Scientist: The target is a type II toxin-antitoxin system VapC family toxin from Geminicoccus: MIPEMQRFLLDTNIVVRWLYQPERIPLDIQDRLRRSVTAPMFSAVTPYELTLKSNIGKLGLDVADLLERLASYGFMELPVRAVHAVEAGRLPLFHRDPFDRLLVAQARIEDCILVTTDTQLAAFDVTVHHVPR

The starting minibinder is: QLPTPYTPETQRRRSEAFREAARAQGIPISPAQQALIDRIFALSAKGATGGDRLTEAEAEALENDPEILDLLNLANRRHREIMREEAAQ

Here is the predicted structure of the unmutated complex.
């Protein structure tokens, strides 16, 4: 096992914290992500989730600005593929948020560590790197 | 691509990986901790066709037990490694 080749997928709220509220991510986690040999990733699910929530008035985020910032920070986009969607539909019913289920499915299939505030996601067959709420 | 792990057999192997991870780390597992882990694996063995969820108390117990989270992460990674190796045969 070679730990330095680990790949990190950030859930939606961690992406938002990284870009706009970095003080809410512990410094050791920030350092680990910045020093990783592999670029940290965000899912195409994240801009979809944020756009939807902004349209219904739950968030005041500019998603185009967010995507521009992610590119400038060197994040890689992890596209959503049919195999991710099928896996998400097969997950146990512990957790029913469709955005989180897609992120879990992507992390499992793409062999990523999922960086999240939600420890319950580790109940799925995925590795979670926990960020305190 | 990894096979789906949501069958009784794959969850039994995930449970074995959990116990191996605990032993390798020298971490004793309390009966309450073991019951929570067994429950998670039993629910996973039903896949999407099961209707049961973790209770609020079970979800809270998982959220408040970082030692179990660490062991579960190790077991999940080891379990996926085994499944990937078997799929490549």
């Amino acid at each position: 096992m070679i730990p330095e080749m680990q790949r990190f997928l950030l859930d939606t709220n961690i992406v938002v914290r990284w870009l706009y509220q970095p003080e809410r991510i512990p410094l050791d986690i920030q350092d680990r992500l910045r020093r990783s040999v592999t670029a940290p990733m965000f899912s195409a699910v994240t801009p979809y989730e944020l756009t939807l929530k902004s349209n219904i008035g739950k968030l005041g985020l500019d998603v185009a600005d967010l995507l521009e910032r992610l590119a400038s920070y060197g994040f890689m986009e992890l596209p959503v593929r049919a195999v991710h969607a099928v896996e998400a539909g097969r997950l146990p019913l512990f957790h029913r948020d469709p955005f989180d289920r897609l992120l879990v499915a992507q992390a499992r299939i793409e062999d990523c560590i999922l960086v999240t505030t939600d420890t319950q996601l580790a109940a799925f067959d995925v590795t979670v790197h926990h960020v305190p709420r | 691509q990894l096979p789906t792990p949501y069958t009784p057999e794959t969850q039994r192997r995930r449970s074995e990986a959990f116990r191996e991870a605990a032993r390798a780390q020298g971490i004793p597992i309390s009966p309450a901790q073991q019951a929570l882990i067994d429950r998670i694996f039993a629910l996973s063995a039903k896949g999407a066709t099961g209707g049961d969820r973790l209770t609020e108390a079970e979800a809270e117990a998982l959220e408040n037990d970082p030692e179990i989270l660490d062991l579960l992460n190790l077991a999940n990674r080891r379990h996926r490694e085994i499944m990937r190796e078997e799929a490549a045969q």

All structures and changes in binding here are computed, not measured.

Predict the consequence of G51A/H79F/R80F for target engagement.

Colleague: Probably much weaker engagement. In the starting binder's fourth helix, H79 hydrogen-bonds to target D125, while R80 forms a salt bridge with D125 and hydrogen-bonds to its backbone and to target T127. Phenylalanine can make none of these bonds, which may explain why the variant finds no reliable placement.

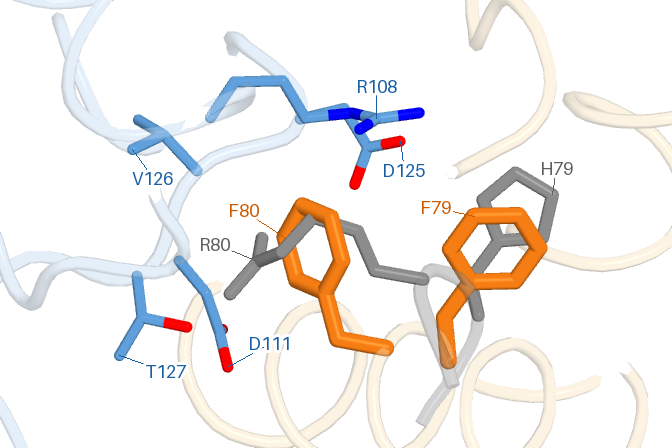
Binder H79F/R80F is shown near target D125 and T127, with old side chains gray, new ones orange and target residues blue. Each close-up shows one of several predicted models, with close polar atoms joined by dashes; the text follows the consensus of the predictions, so the two can differ.

Scientist: Tell me if L2M/N76E/R77K/M83F compromises binding.

Colleague: Yes, predicted binding is compromised, and the docking is uncertain. Binder N76, in helix 4, hydrogen-bonds to the backbone of target A122, F124 and V126. Glutamate is longer and cannot donate to backbone carbonyls, making it a plausible cause among the four mutations.

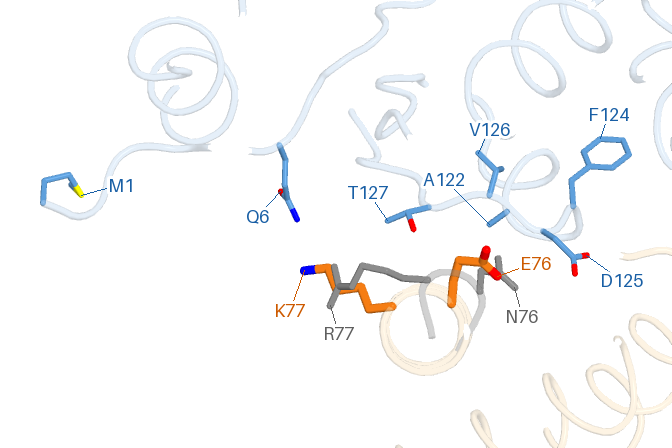
Binder N76E/R77K is shown with target A122, F124, V126 and T127.

Scientist: Characterise the effect of Y6F/L54K/A59L on binding.

Colleague: Very unfavourable: modelled binding suffers greatly, with no dependable complex. Binder loop residue Y6 originally rests against target L91 and P92, and binder A59 against target Q120. Phenylalanine keeps the ring, and binder L54 had little contact, so these interactions single out no cause.

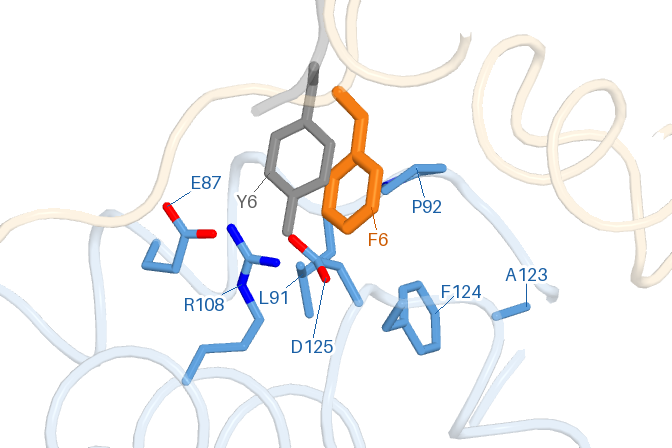
Binder Y6F is shown with target L91, P92 and F124.

Scientist: If P5F/L72H/E81K went into the binder, would the complex be more or less stable?

Colleague: Much less stable, by prediction, with no clear binding arrangement. Binder P5 lies against target R108 and D125, and binder L72 against target A122. Losing proline's rigidity in the loop, or putting polar histidine at a nonpolar contact, could disturb that fit.

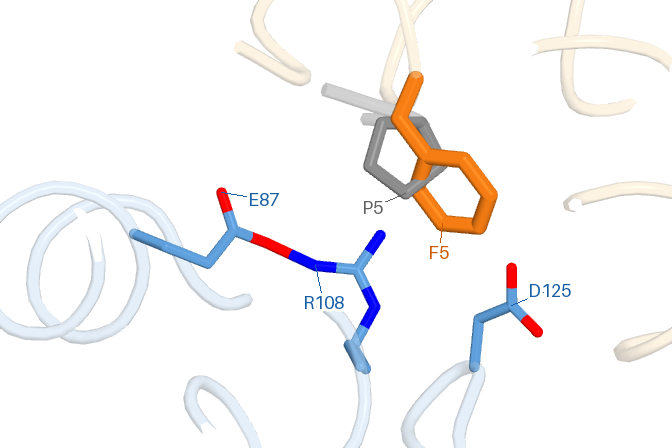
Binder P5F is shown with target E87, R108 and D125.

Scientist: How does R53E compare in affinity with the reference, still the starting design?

Colleague: It is predicted to outperform the reference, and replaces it. Binder loop residue R53 put a positive charge beside target R96. Glutamate turns that likely repulsion into a salt bridge and also lies against target F94.

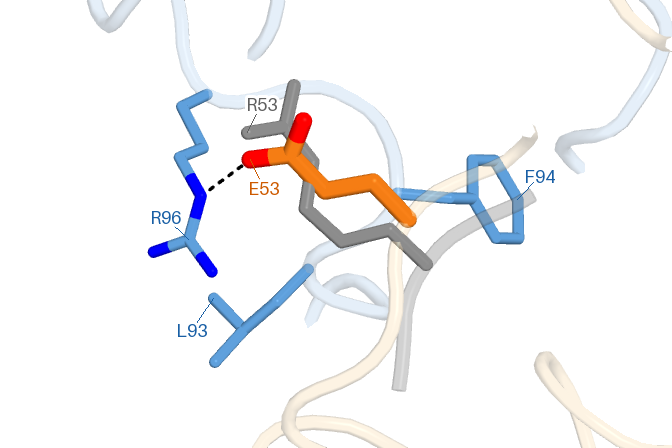
Binder R53E is shown with target L93, F94 and R96.

Scientist: What does R14Y/A59P/N76E/R84G do to target engagement?

Colleague: It probably weakens it greatly, and no trustworthy placement emerges. Binder R14 and N76 hydrogen-bond to the target backbone around A122 and F124, while binder R84 pairs with target D111. All those bonds are at risk, and proline may also distort helix 3.

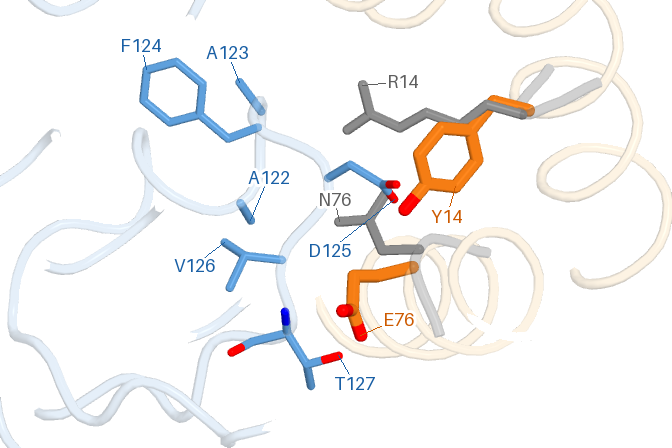
Binder R14Y/N76E is shown with target A122 through T127.

Scientist: Does S44D/A48E/E53R/R77E compromise binding?

Colleague: Yes, it is expected to. Restoring binder R53 swaps the salt bridge to target R96 for neighbouring like charges, and binder E48 loses alanine's backbone hydrogen bond and packing with target R90. Both losses plausibly contribute, despite binder E77 gaining contact with target T127.

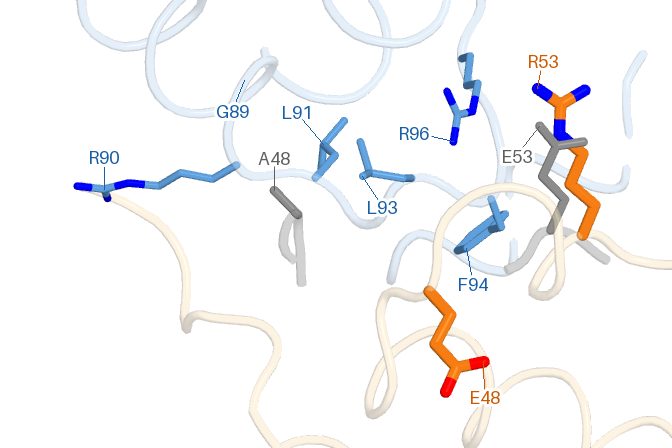
Binder A48E/E53R is shown with target R90, F94 and R96.

Scientist: How would you characterise A48E/G51W/N73L/R80H?

Colleague: Strongly unfavourable in the prediction, with no settled docking. In the reference, binder N73 bonds to the backbone of target V128, and binder R80 pairs with target D125. Leucine has no polar side chain, histidine is shorter and mostly neutral, and tryptophan may crowd the binder loop beside target R96.

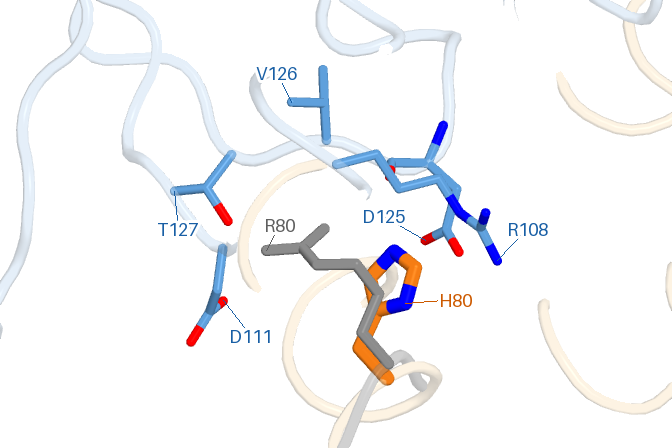
Binder R80H is shown with target D111, D125 and T127.

Scientist: Would I40M make the complex more or less stable?

Colleague: Far less stable, as modelled. In helix 2, methionine keeps isoleucine's contact with target A123 and also reaches target F94, but binder L2 and P3 lose their hold on target R108. The longer side chain may shift the binder's seating, so an added contact need not help.

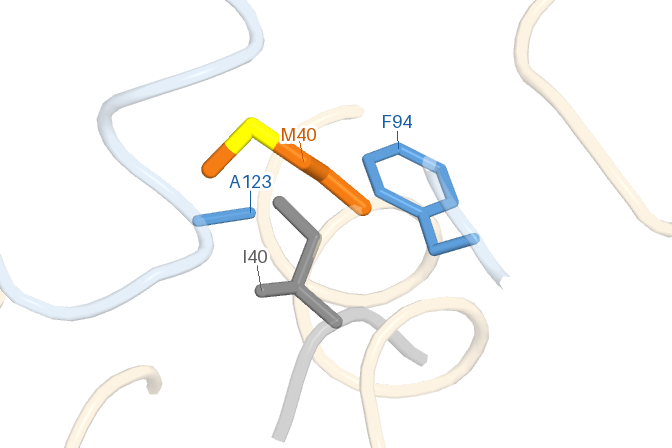
Binder I40M is shown with target F94 and A123.

Scientist: How does the affinity of T10G/A59K/E63D/R77E compare with the reference?

Colleague: Its predicted affinity is higher, so all four mutations carry forward. In helix 3, the shorter D63 gives up a salt bridge to target R133 but bonds to target T119 through its side chain. Binder K59 keeps contact with target Q120, and binder E77 settles against target T127. No single mutation can take the credit.

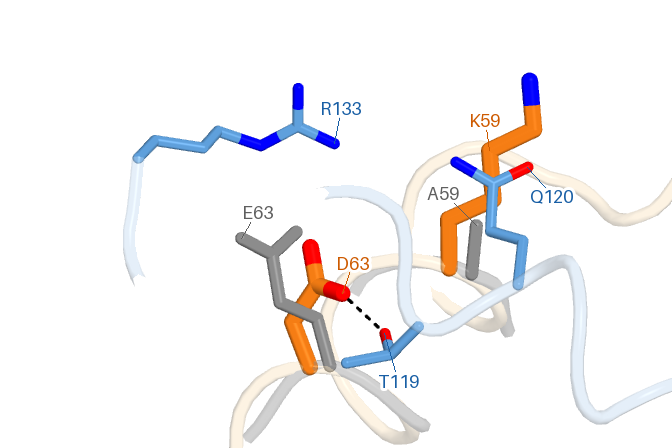
Binder A59K/E63D is shown with target T119, Q120 and R133.

Scientist: Predict how A48P/D52E/I68A affects engagement.

Colleague: Probably stronger engagement, and this becomes the reference. Binder P48 rests against target R90 as alanine did, perhaps stiffening its loop, while the other two sites make little or no contact. Elsewhere, binder R14 gains a salt bridge to target D125 and binder Y6 changes hydrogen-bond partners, so the benefit may be indirect.

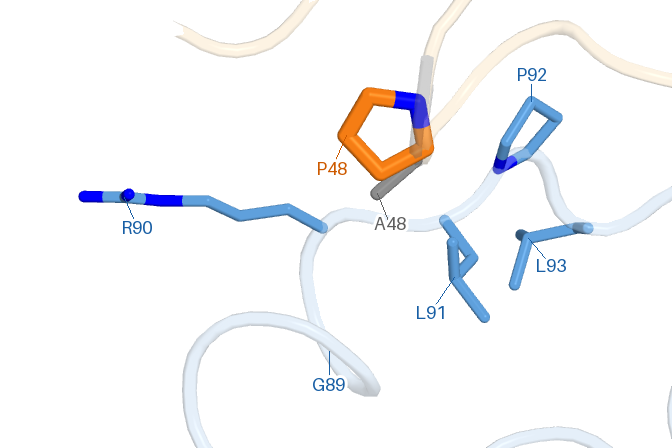
Binder A48P is shown with target R90, L91 and P92.

Scientist: Tell me whether A17F/Q25R/S30T compromises binding.

Colleague: No, predicted binding is about the same, and the reference stays. These positions, in helix 1 and the following loop, make no lasting target contact before or after.

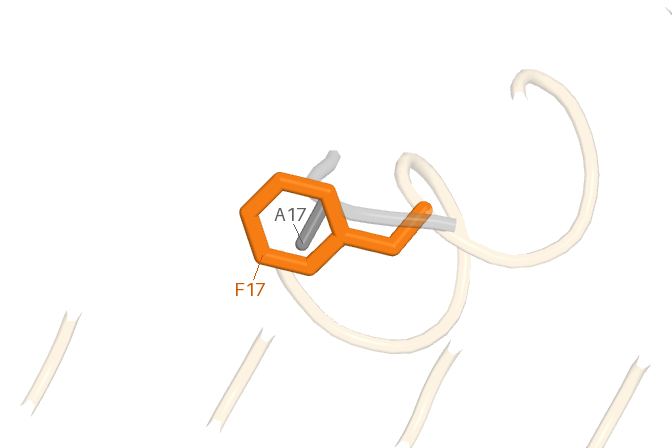
Binder A17F is shown with no target residue close enough to draw.

Scientist: Characterise the effect of L54F/L62E/R80K/R84G.

Colleague: Very unfavourable: computed binding drops sharply, although binder F54 gains packing against target F94, Q120 and A123. Binder K80 still pairs with target D111 but loses arginine's hydrogen bonds to target D125 and T127, and R84G removes a salt bridge to D111. Those losses, or the new charge beside target T119 from L62E, may outweigh the packing.

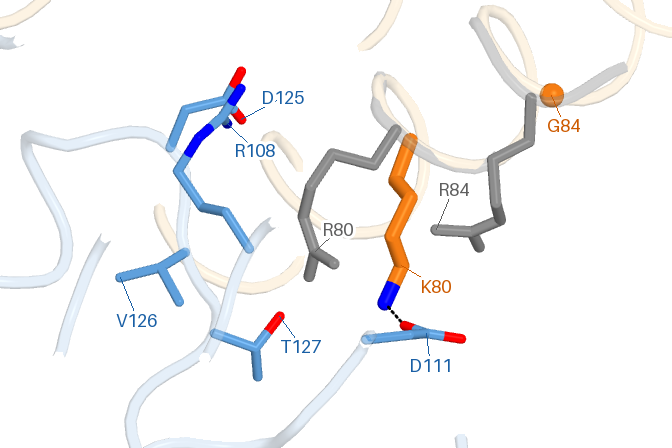
Binder R80K/R84G is shown with target D111, D125 and T127.

Scientist: With Y6K/N76I/E81W, is the complex more or less stable?

Colleague: It is expected to be much less stable, and its geometry is unresolved. Lysine removes the binder ring lying against target L91, P92 and F124. Isoleucine cannot reproduce binder N76's hydrogen bonds to the backbone of target A122 and V126. Either could be costly.

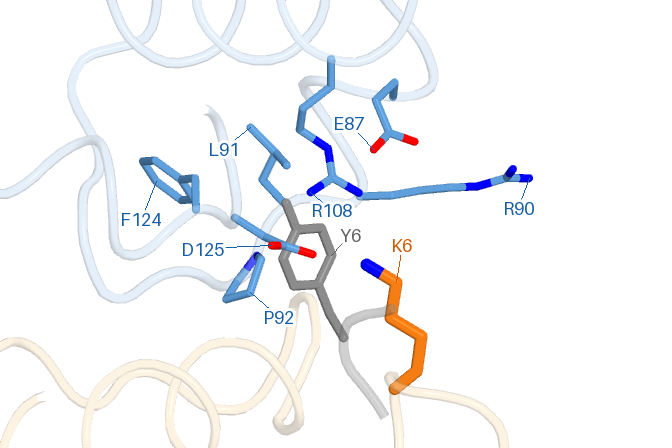
Binder Y6K is shown with target L91, P92, R108 and F124.

Scientist: Where does L43Y/L62Y/N76I stand against the reference in affinity?

Colleague: It is predicted to fall far short, with no convincing docking. The binder again loses the N76 amide, and the tyrosines may be too bulky where its leucines meet target F94 and T119.

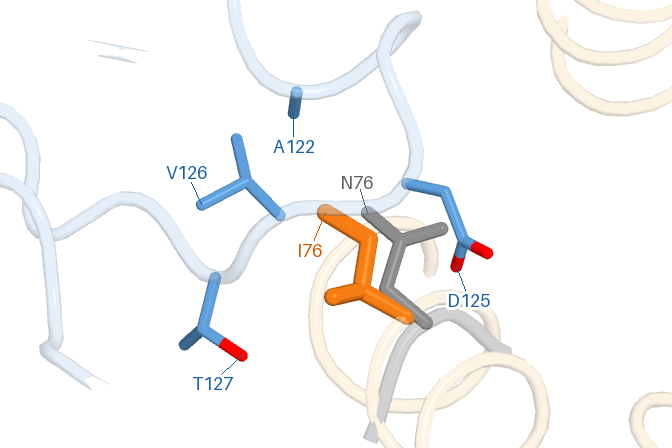
Binder N76I is shown with target A122, D125 and V126.

Scientist: What is the consequence of A17F/Q25R/S44V for engagement?

Colleague: Probably stronger engagement, making this the reference. In helix 2, S44V trades a hydrogen bond to the backbone of target A123 for nonpolar packing against that alanine. The other two mutations make no steady contact and were neutral alongside S30T, so valine is the likeliest contributor.

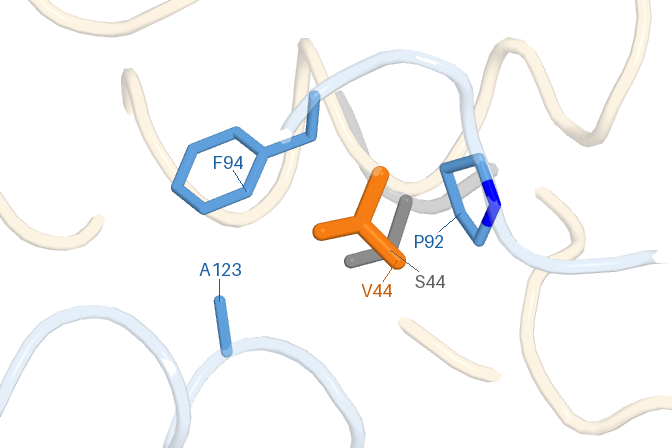
Binder S44V is shown with target P92, F94 and A123.

Scientist: Is binding compromised by P5G/L69M/N76Q/R80A?

Colleague: Yes, severely in the prediction, and the binder cannot be placed reliably. Alanine cannot supply binder R80's bonds to target D125 and T127. Glutamine keeps binder N76's amide but may overshoot the target backbone, and glycine may loosen the loop beside target R108.

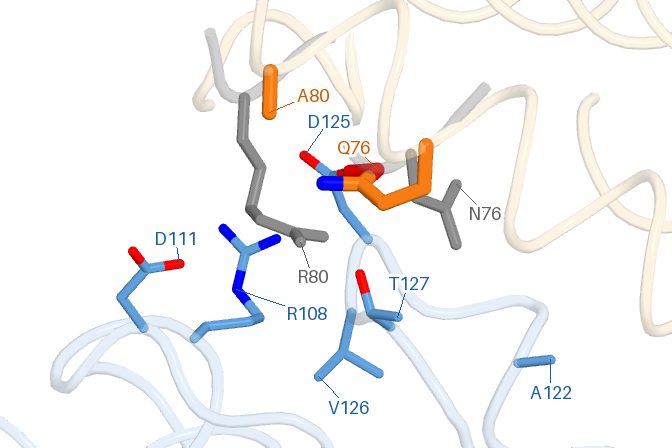
Binder N76Q/R80A is shown with target A122, D125, V126 and T127.

Scientist: Characterise what A57S/K59P/D63E does to binding.

Colleague: Highly unfavourable: modelled binding suffers badly. Binder P59 only grazes target Q120, and binder E63 loses aspartate's hydrogen bonds to target T119 and salt bridge to target R133. Glutamate reached R133 in earlier designs, so proline disturbing helix 3 may be part of the cause.

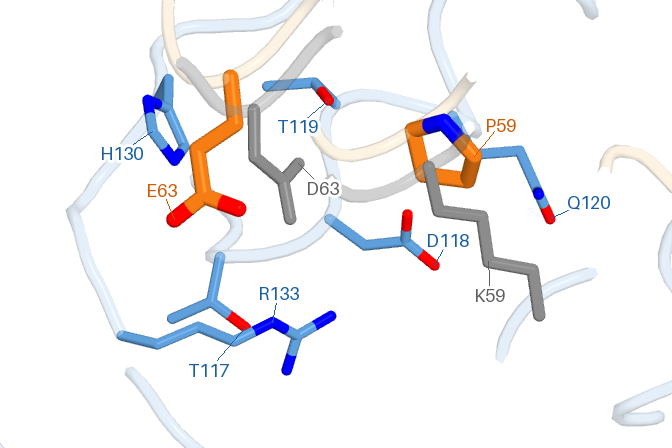
Binder K59P/D63E is shown with target T119, Q120 and R133.

Scientist: Which design is best overall?

Colleague: The one carrying T10G/A17F/Q25R/S44V/A48P/D52E/R53E/A59K/E63D/I68A/R77E, which has a confidently modelled interface and is predicted to bind far better than the start: QLPTPYTPEGQRRRSEFFREAARARGIPISPAQQALIDRIFALVAKGPTGGEELTEAEKEALDNDPEALDLLNLANERHREIMREEAAQ

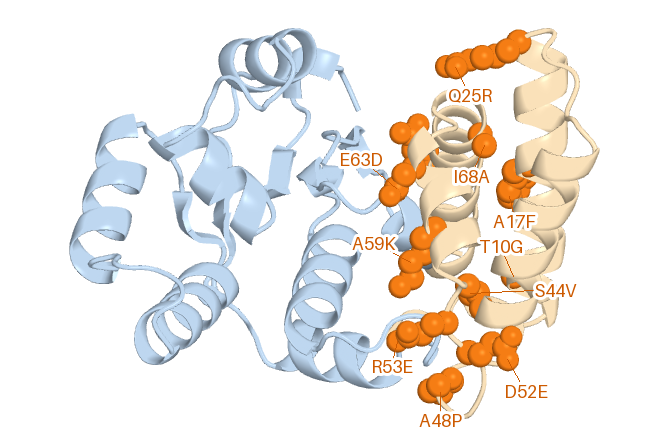
The final complex shows the target in pale blue and the binder in pale orange, with side chains that differ from the start as orange spheres.

Scientist: What does this target want from a binder?

Colleague: The predictions favour hydrogen bonds to the target backbone from A122 to V128, supplied by binder R14, N73, N76 and R80, with binder R14 and R84 also pairing with target D125 and D111. Around these, they favour binder Y6 against target L91 and P92, and branched nonpolar side chains at binder 40, 43 and 44 against target F94 and A123. An acid at binder 53 suits target R96, and aspartate at binder 63 fits target T119 and R133.

They argue against methionine at binder 40 and arginine at 53. Replacing binder N76 or R80, or putting proline at 59, also looks risky, though those mutations always came with others.